Engineer: The target is the C-terminal domain of a transcriptional regulatory protein from Bacteriovorax sp. BSW11_IV.

Target sequence: MNKINEAKARNNSTDEIYLVHEDMKLNKKLQTLAINGSDVSISQTEFKFLCYLIHHKDKLIPRDEIVTNVWGENFYITKNNFNTHVSNLRRKIVESIYTIYAIKGAGIKFSKKEI

Starting nanobody: QVQLQESGGGLVQAGGSLRLSCAASGSISKFYHFDWDRQAPGKQRELVATILSSGDTTYADSVKGRFTISRDNAKNTVYLQMNSLKPEDTAVYYCNAIYLRNPTEGDRYWGQGTQVTVSS

Here is the predicted structure of the unmutated complex.
């Protein structure tokens, strides 16, 4: 999972439930996202997707790996549907210093924006 | 058009060193990142090392401490310094790079590969 998600909780409900990654703050219990302190509307699926991307920051991740870990091992999704999910999440995090790169035929990568 | 050309492979005894180079040619000044991959006979291709445009690097566990990836952006070239070579490092080494067509979309390009053979 995410490096921060693996940290031991000091408090059972509030302190343990946050994942903080630079300009992003994710509430794992409520499945909410804030970027630079501003709330961003995000679905449960988009939240899981973002958490997976943060855990694999800077790695090029094949589509099938993402589908398995975000939707489930036996879940089928078309390439177009997958690309729509990527595009939607990218738009949701547009205010971040991070973005999602789509590399044709290879997968996607969550990294800091170039320039 | 984008072309990647590896060089520096060859035959070396165990414990020796080699330095691979991968020169990117064409009008591209903005390769986003470079990887070195390798494929041994009868095995799947595996990622060996990555260097990002930021300079950040990552390595496969099997090569940590022995291999160093670096890049020279002025020459549009990436290097793989391979020290303390072992027979299990024998493989064809492939350079690959990501070129960004726009701020969020890109393509991966592969070189033809260079053979590294480590004799025991």
């Amino acid at each position: 999972m995410n490096k921060i998600n693996e940290a031991k909780a000091r408090n059972n409900s509030t302190d343990e439930i946050y994942l903080v990654h630079e300009d992003m703050k994710l509430n794992k219990k409520l499945q909410t996202l804030a970027i630079n302190g501003s709330d961003v509307s995000i679905s449960q699926t988009e939240f899981k997707f973002l958490c997976y991307l943060i855990h694999h920051k800077d790695k090029l991740i094949p589509r099938d790996e993402i589908v398995t870990n975000v939707w489930g091992e036996n879940f089928y999704i078309t390439k177009n549907n997958f690309n729509t999910h990527v595009s939607n999440l990218r738009r949701k995090i547009v205010e971040s210093i991070y973005t999602i790169y789509a590399i044709k035929g290879a997968g996607i990568k969550f990294s800091k924006k170039e320039i | 058009q984008v072309q990647l050309q590896e060089s520096g492979g060859g035959l070396v005894q165990a414990g020796g060193s080699l330095r691979l180079s991968c020169a990117a040619s064409g009008s591209i000044s903005k390769f986003y990142h470079f990887d070195w991959d390798r494929q041994a006979p009868g095995k799947q291709r595996e990622l060996v090392a990555t260097i990002l445009s930021s300079g950040d690097t990552t390595y496969a566990d099997s090569v940590k401490g022995r291999f160093t990836i670096s890049r020279d952006n002025a020459k549009n070239t990436v290097y793989l310094q391979m020290n303390s070579l072992k027979p299990e490092d024998t493989a064809v080494y492939y350079c690959n790079a990501i070129y960004l067509r726009n701020p969020t979309e890109g393509d991966r390009y592969w070189g033809q590969g260079t053979q590294v053979t480590v004799s025991s």

Where is the site, numbering each chain sequentially?

Analyst: It covers the target's strands around Y101, I103 and K109, loops around D58 and E114, and the helical residue R90. All structures and binding outcomes here are predicted, not measured. Each candidate is compared with the template, the best design so far.

Engineer: What's the likely effect of the swap P103F in the nanobody's CDR3?

Analyst: Likely a loss in binding. The proline only grazes target Y101, yet with phenylalanine the complex cannot be placed reliably. Proline's rigid ring may matter more for shaping the loop than for contact.

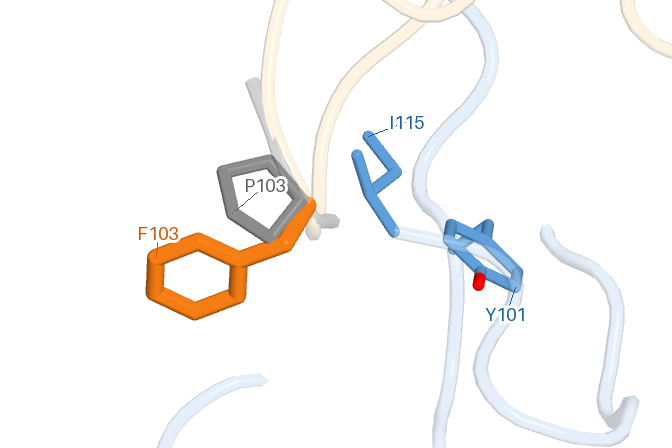
P103F near target Y101 and I115, with the old side chain gray, the new one orange and target residues blue. The close-ups each come from a single predicted structure, whose polar contacts are dashed; the text follows the consensus of the predictions, so the two can differ.

Engineer: Characterise the binding outcome of G106I, also in CDR3.

Analyst: Severely impaired, by prediction. The glycine's backbone hydrogen-bonds to the backbones of target A102 and K104, while isoleucine yields no dependable pose. A branched side chain may crowd that close pairing.

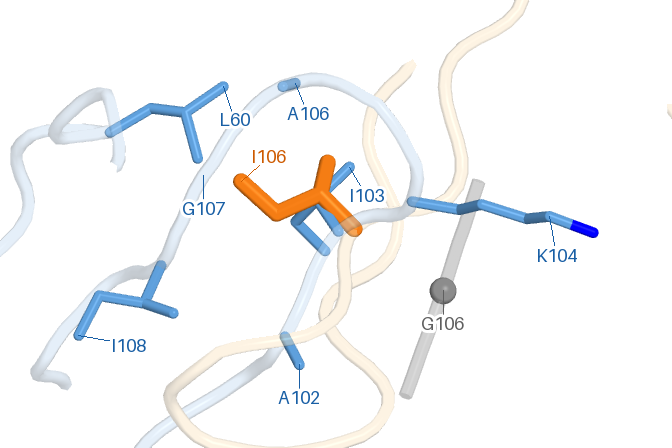
G106I laid onto the template's pose, near target L60, A102, I103 and K104.

Engineer: Is the effect of G106F on affinity positive, negative, or null?

Analyst: Strongly negative in the prediction, again without a trustworthy pose. A flat ring seems no easier to fit where the backbones meet.

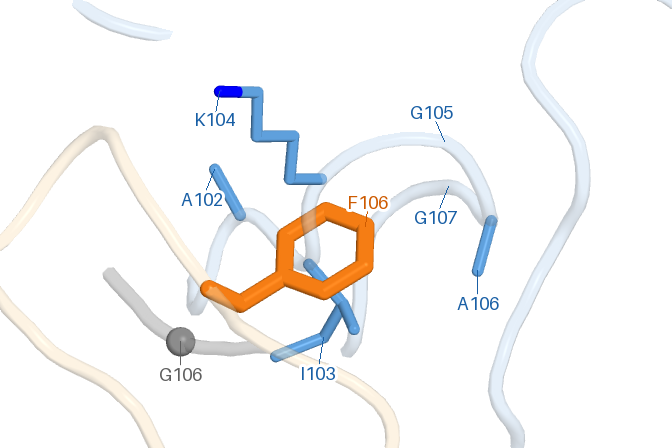
G106F laid onto the template's pose, beside target A102 through G107.

Engineer: Suppose E105Q were introduced into CDR3. What would happen?

Analyst: Probably little change in binding. Both side chains just brush target A102, so the charge appears dispensable. Binder L100 picks up target E114 and binder R108 picks up target L60, without clear benefit. The template stays.

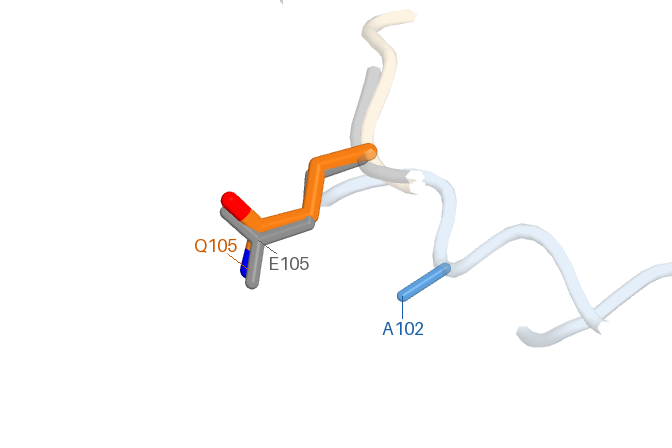
E105Q beside target A102.

Engineer: Would T104W in CDR3 be a step backward?

Analyst: Yes, predicted binding worsens. Threonine rests against target R90 and makes a backbone hydrogen bond with target A102. With tryptophan the pose is uncertain, perhaps because the ring is too large to fit while that bond holds.

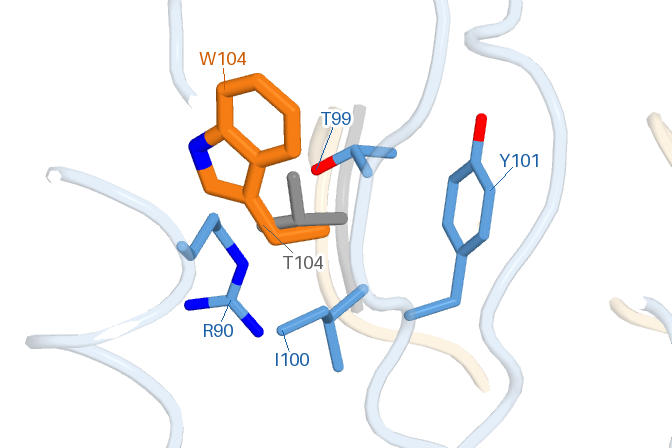
T104W near target R90, T99, I100 and Y101.

Engineer: What's the likely effect of I98Y in CDR3?

Analyst: Likely a large loss in binding. Isoleucine makes a hydrophobic contact with target I103, and tyrosine gives no convincing complex. Its longer, polar-tipped ring may not suit that space.

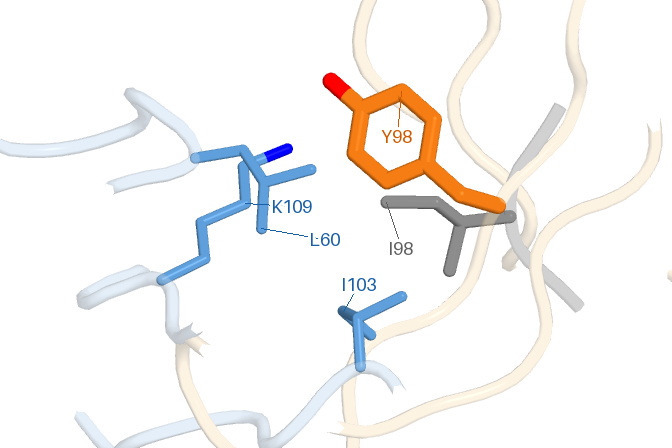
I98Y laid onto the template's pose, near target L60, I103 and K109.

Engineer: Characterise the outcome of D107T in CDR3.

Analyst: Badly impaired predicted binding. The aspartate has only glancing contact with target I103 and K104, yet threonine leaves the pose unresolved. The contacts don't explain this; charge or loop shape may be involved.

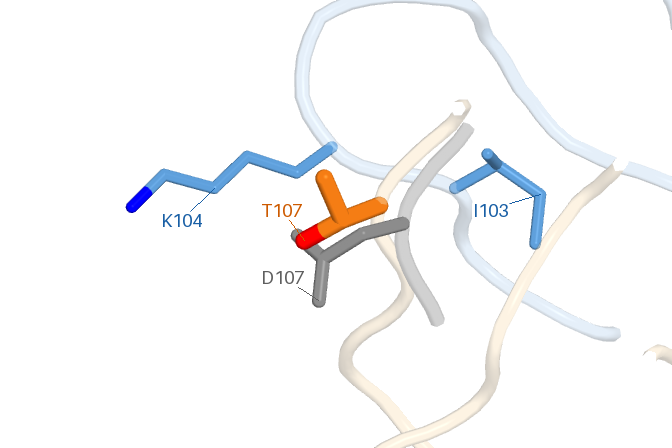
D107T laid onto the template's pose, beside target I103 and K104.

Engineer: Is G106N positive, negative, or null?

Analyst: Predicted to be strongly negative. Asparagine is smaller and polar, but no reliable pose replaces glycine's pairing with target A102 and K104. Hydrophobicity alone therefore seems not to be the trouble.

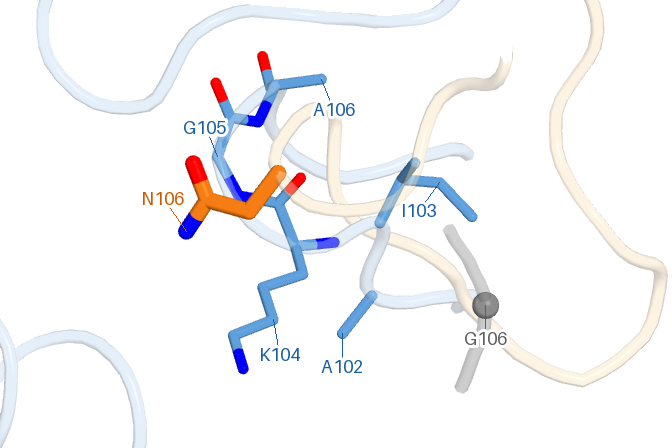
G106N laid onto the template's pose, beside target A102 through A106.

Engineer: Suppose G106Q were introduced. What then?

Analyst: Binding would probably weaken sharply, and the pose is again uncertain. Branched, aromatic and polar replacements all fare alike, suggesting that this position needs glycine's tiny size or its backbone freedom.

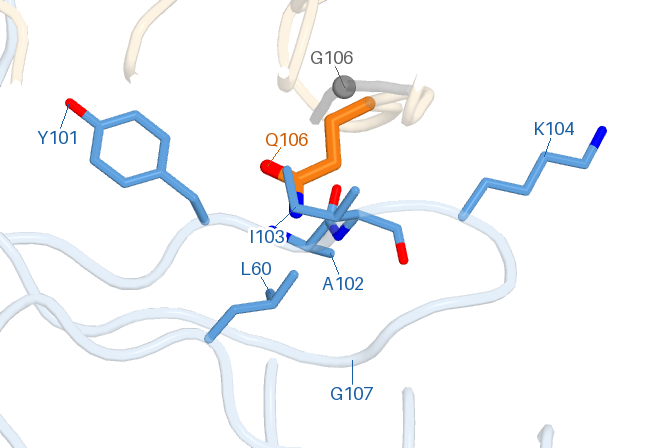
G106Q laid onto the template's pose, near target L60 and Y101 through K104.

Engineer: Would T104I be a step backward?

Analyst: No, a predicted step forward, and it becomes the template. Isoleucine, branched like threonine, keeps the contact with target R90 and the backbone bond to target A102. The pose shifts: binder L47, I98 and L100 gain packing on target K59, K109 and E114 respectively, while binder Y32 loses target Y101, K109 and S111. The gain may come from this reseating.

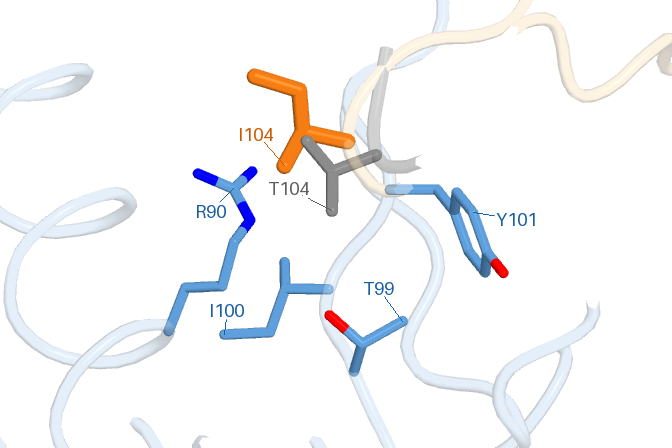
T104I near target R90, T99, I100 and Y101.

Engineer: What's the likely effect of Y32H in CDR1?

Analyst: Likely a large loss in binding. The tyrosine has no consistent target contact in this template, yet histidine yields no credible pose. The contacts offer no explanation.

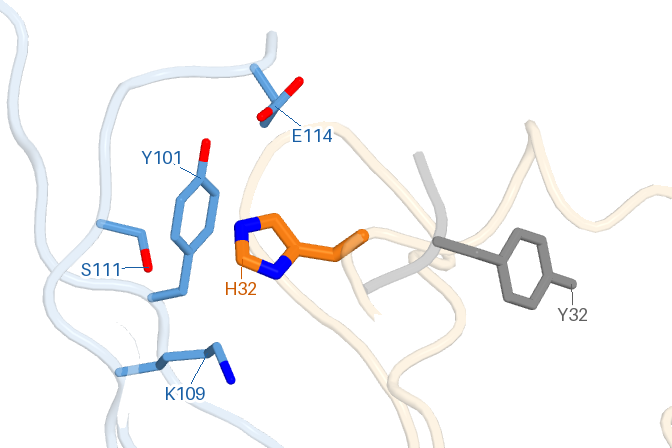
Y32H laid onto the template's pose, near target Y101, K109, S111 and E114.

Engineer: Characterise the outcome of Y32H together with N102S and R108Q in CDR3.

Analyst: Improved predicted binding, so all three enter the template. Histidine now lies against target E114. Serine 102 keeps a light touch on target I115 but leaves target Y101. Glutamine 108 only skims target L60, I103 and A106, where arginine packed on L60.

Binder H33 gains packing on target Y101 and a hydrogen bond to target K109, and binder T50 takes over from L52 against target D58. No single swap can take the credit, and Y32H's poor showing alone suggests that it depends on its companions.

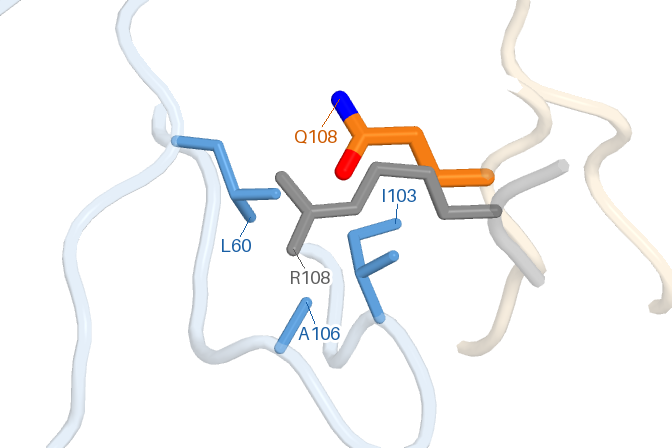
R108Q near target L60, I103 and A106.

Engineer: Are T50V, L52Y and S53R together, all in CDR2, positive, negative, or null?

Analyst: Strongly negative in the prediction, despite attractive new contacts. Valine still sits against target D58. Tyrosine, replacing a leucine that hardly touched, hydrogen-bonds to target D58 and the K112 backbone and packs on S111 and K112. Arginine trades serine's hydrogen bonds to target E114 for a salt bridge.

Although binder H32 and L47 also gain contacts, binder H33 loses its packing on target Y101 and its bond to E114, and binder T58 loses its bond to target K57. The bulkier residues may disturb their neighbours, but the swaps can't be separated.

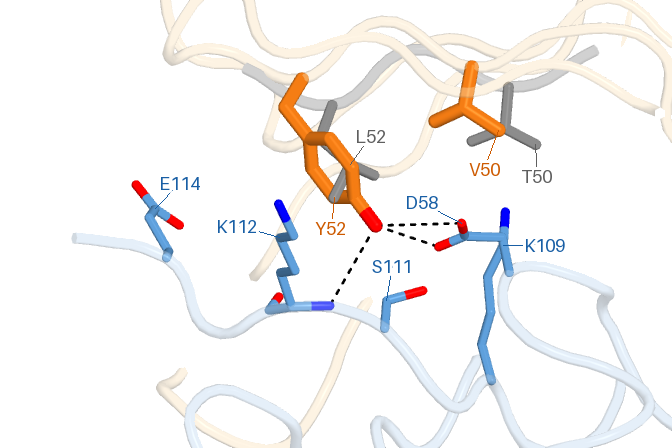
L52Y and T50V near target D58, K109, S111, K112 and E114.

Engineer: Suppose only S53N were introduced. What would happen?

Analyst: Binding would probably weaken. Serine hydrogen-bonds to target E114 through both backbone and side chain, whereas asparagine scarcely reaches it. Binder L47 gains contact with target D58, apparently too little to compensate. The short hydroxyl seems better placed for that carboxylate.

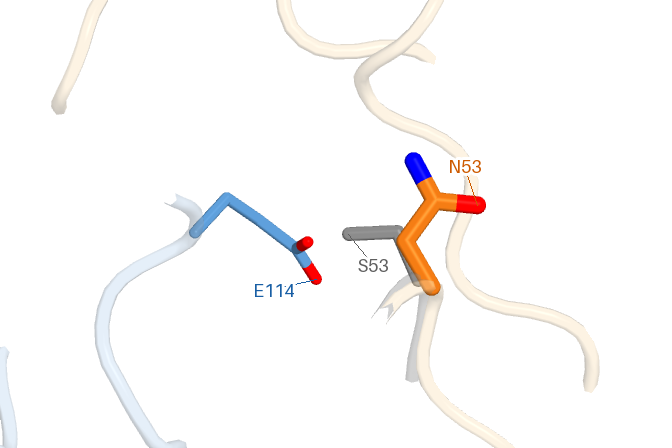
S53N beside target E114.

Engineer: Would I104T, restoring the original residue, be a step backward?

Analyst: No, a predicted step forward, giving a new template. Both residues lean on target R90 and bond to the target A102 backbone, so the contacts don't explain it. The preference has reversed since the swaps at binder positions 32, 102 and 108, so it appears to depend on context.

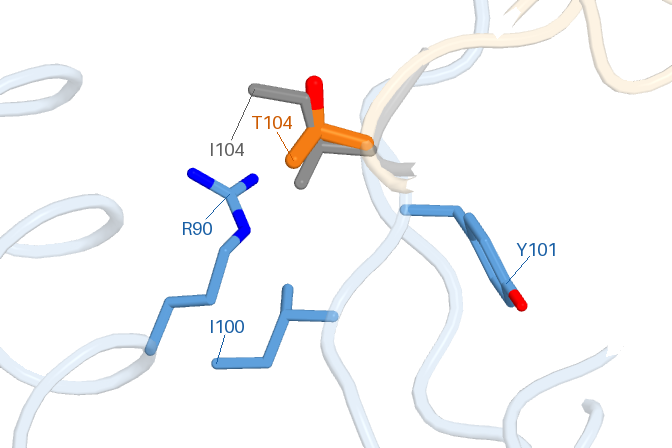
I104T near target R90, I100 and Y101.

Engineer: What's the likely effect of T58Y in CDR2?

Analyst: Likely a large loss in binding. Threonine hydrogen-bonds to target K57 and D58 and packs on D58. Tyrosine keeps the D58 contacts but loses K57, and binder T50 comes away from target D58. A compact hydroxyl side chain seems to fit this loop better.

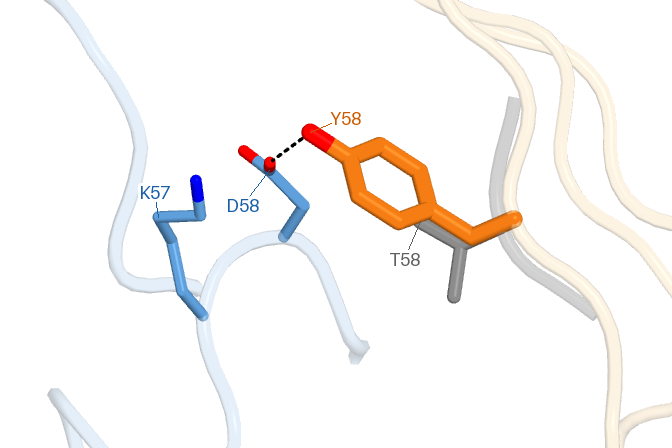
T58Y near target K57 and D58, with the old binder laid onto the new pose.

Engineer: Characterise the outcome of T58W.

Analyst: Impaired predicted binding, though less so than with tyrosine. Tryptophan gives up threonine's hydrogen bonds and lies on target K59 instead, while binder I98 loses target K109. Both rings forfeit the bond to target K57, which may be part of their cost.

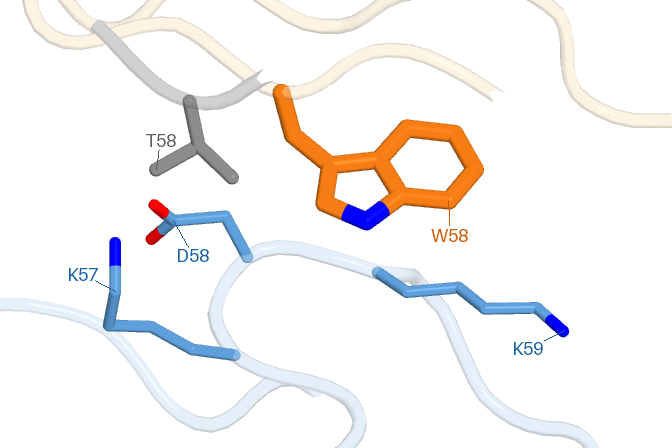
T58W near target K57, D58 and K59.

Engineer: Are L52Y and D56E in CDR2, combined with T104I, positive, negative, or null?

Analyst: Strongly negative by prediction, with no reliable pose. In the template, L52 is marginal, D56 forms a salt bridge with target K112, and T104 contacts target R90 and A102. Glutamate keeps the charge but adds length, which might misplace it. L52Y appears in another poor combination, and isoleucine 104 already trails threonine here, so no one swap can be blamed.

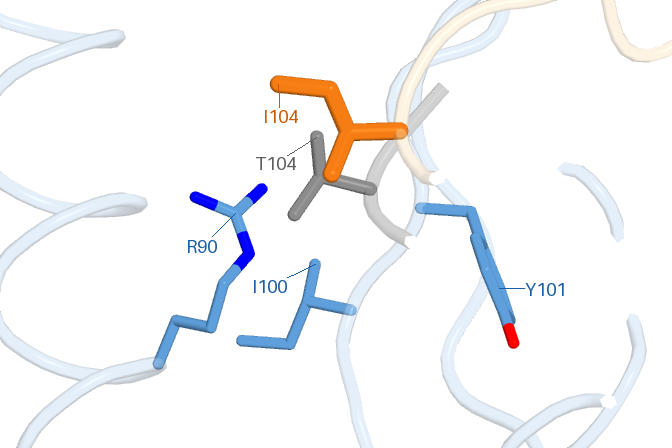
T104I near target R90, I100 and Y101.

Engineer: Which design comes out best overall?

Analyst: The one carrying Y32H, N102S and R108Q, with threonine back at 104. Its predicted binding is far better than the start's, and its interface is modelled with confidence.

Final sequence: QVQLQESGGGLVQAGGSLRLSCAASGSISKFHHFDWDRQAPGKQRELVATILSSGDTTYADSVKGRFTISRDNAKNTVYLQMNSLKPEDTAVYYCNAIYLRSPTEGDQYWGQGTQVTVSS

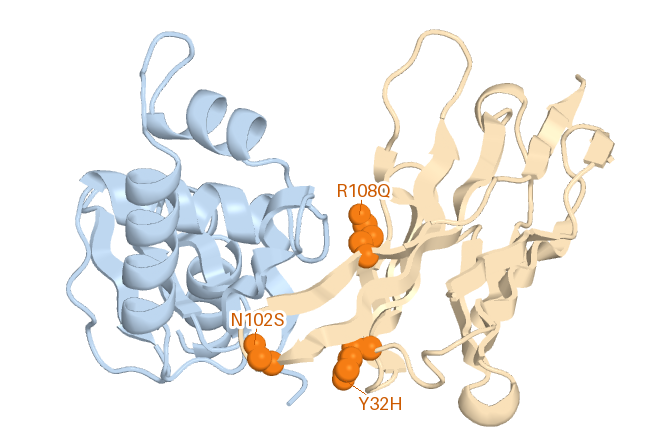
The final complex, with the target pale blue, the binder pale orange and side chains that differ from the start as orange spheres.

Engineer: What does this target want from a binder?

Analyst: The predictions favor a CDR3 that pairs backbone to backbone with target A102 and K104, using glycine at 106 and a modest branched residue at 104, here threonine, against target R90. Aliphatic I98 and L100 cover target I103, K109, Y101 and E114. Binder P103 and D107 are worth keeping despite their light contacts.

Elsewhere they favor compact polar side chains: binder S53 bonding to target E114, T58 to target K57 and D58, and H33 to target K109. Binder D35 and D56 supply salt bridges to target K109 and K112, while T50 and framework L47 rest on target D58 and K59. Histidine 32 is favored only in combination with serine 102 and glutamine 108.

They disfavor replacing binder G106, lengthening S53, and putting aromatic rings at 58, 98, 103 or 104. Extra contacts in CDR2 appear to be a poor trade when the existing hydrogen bonds are lost.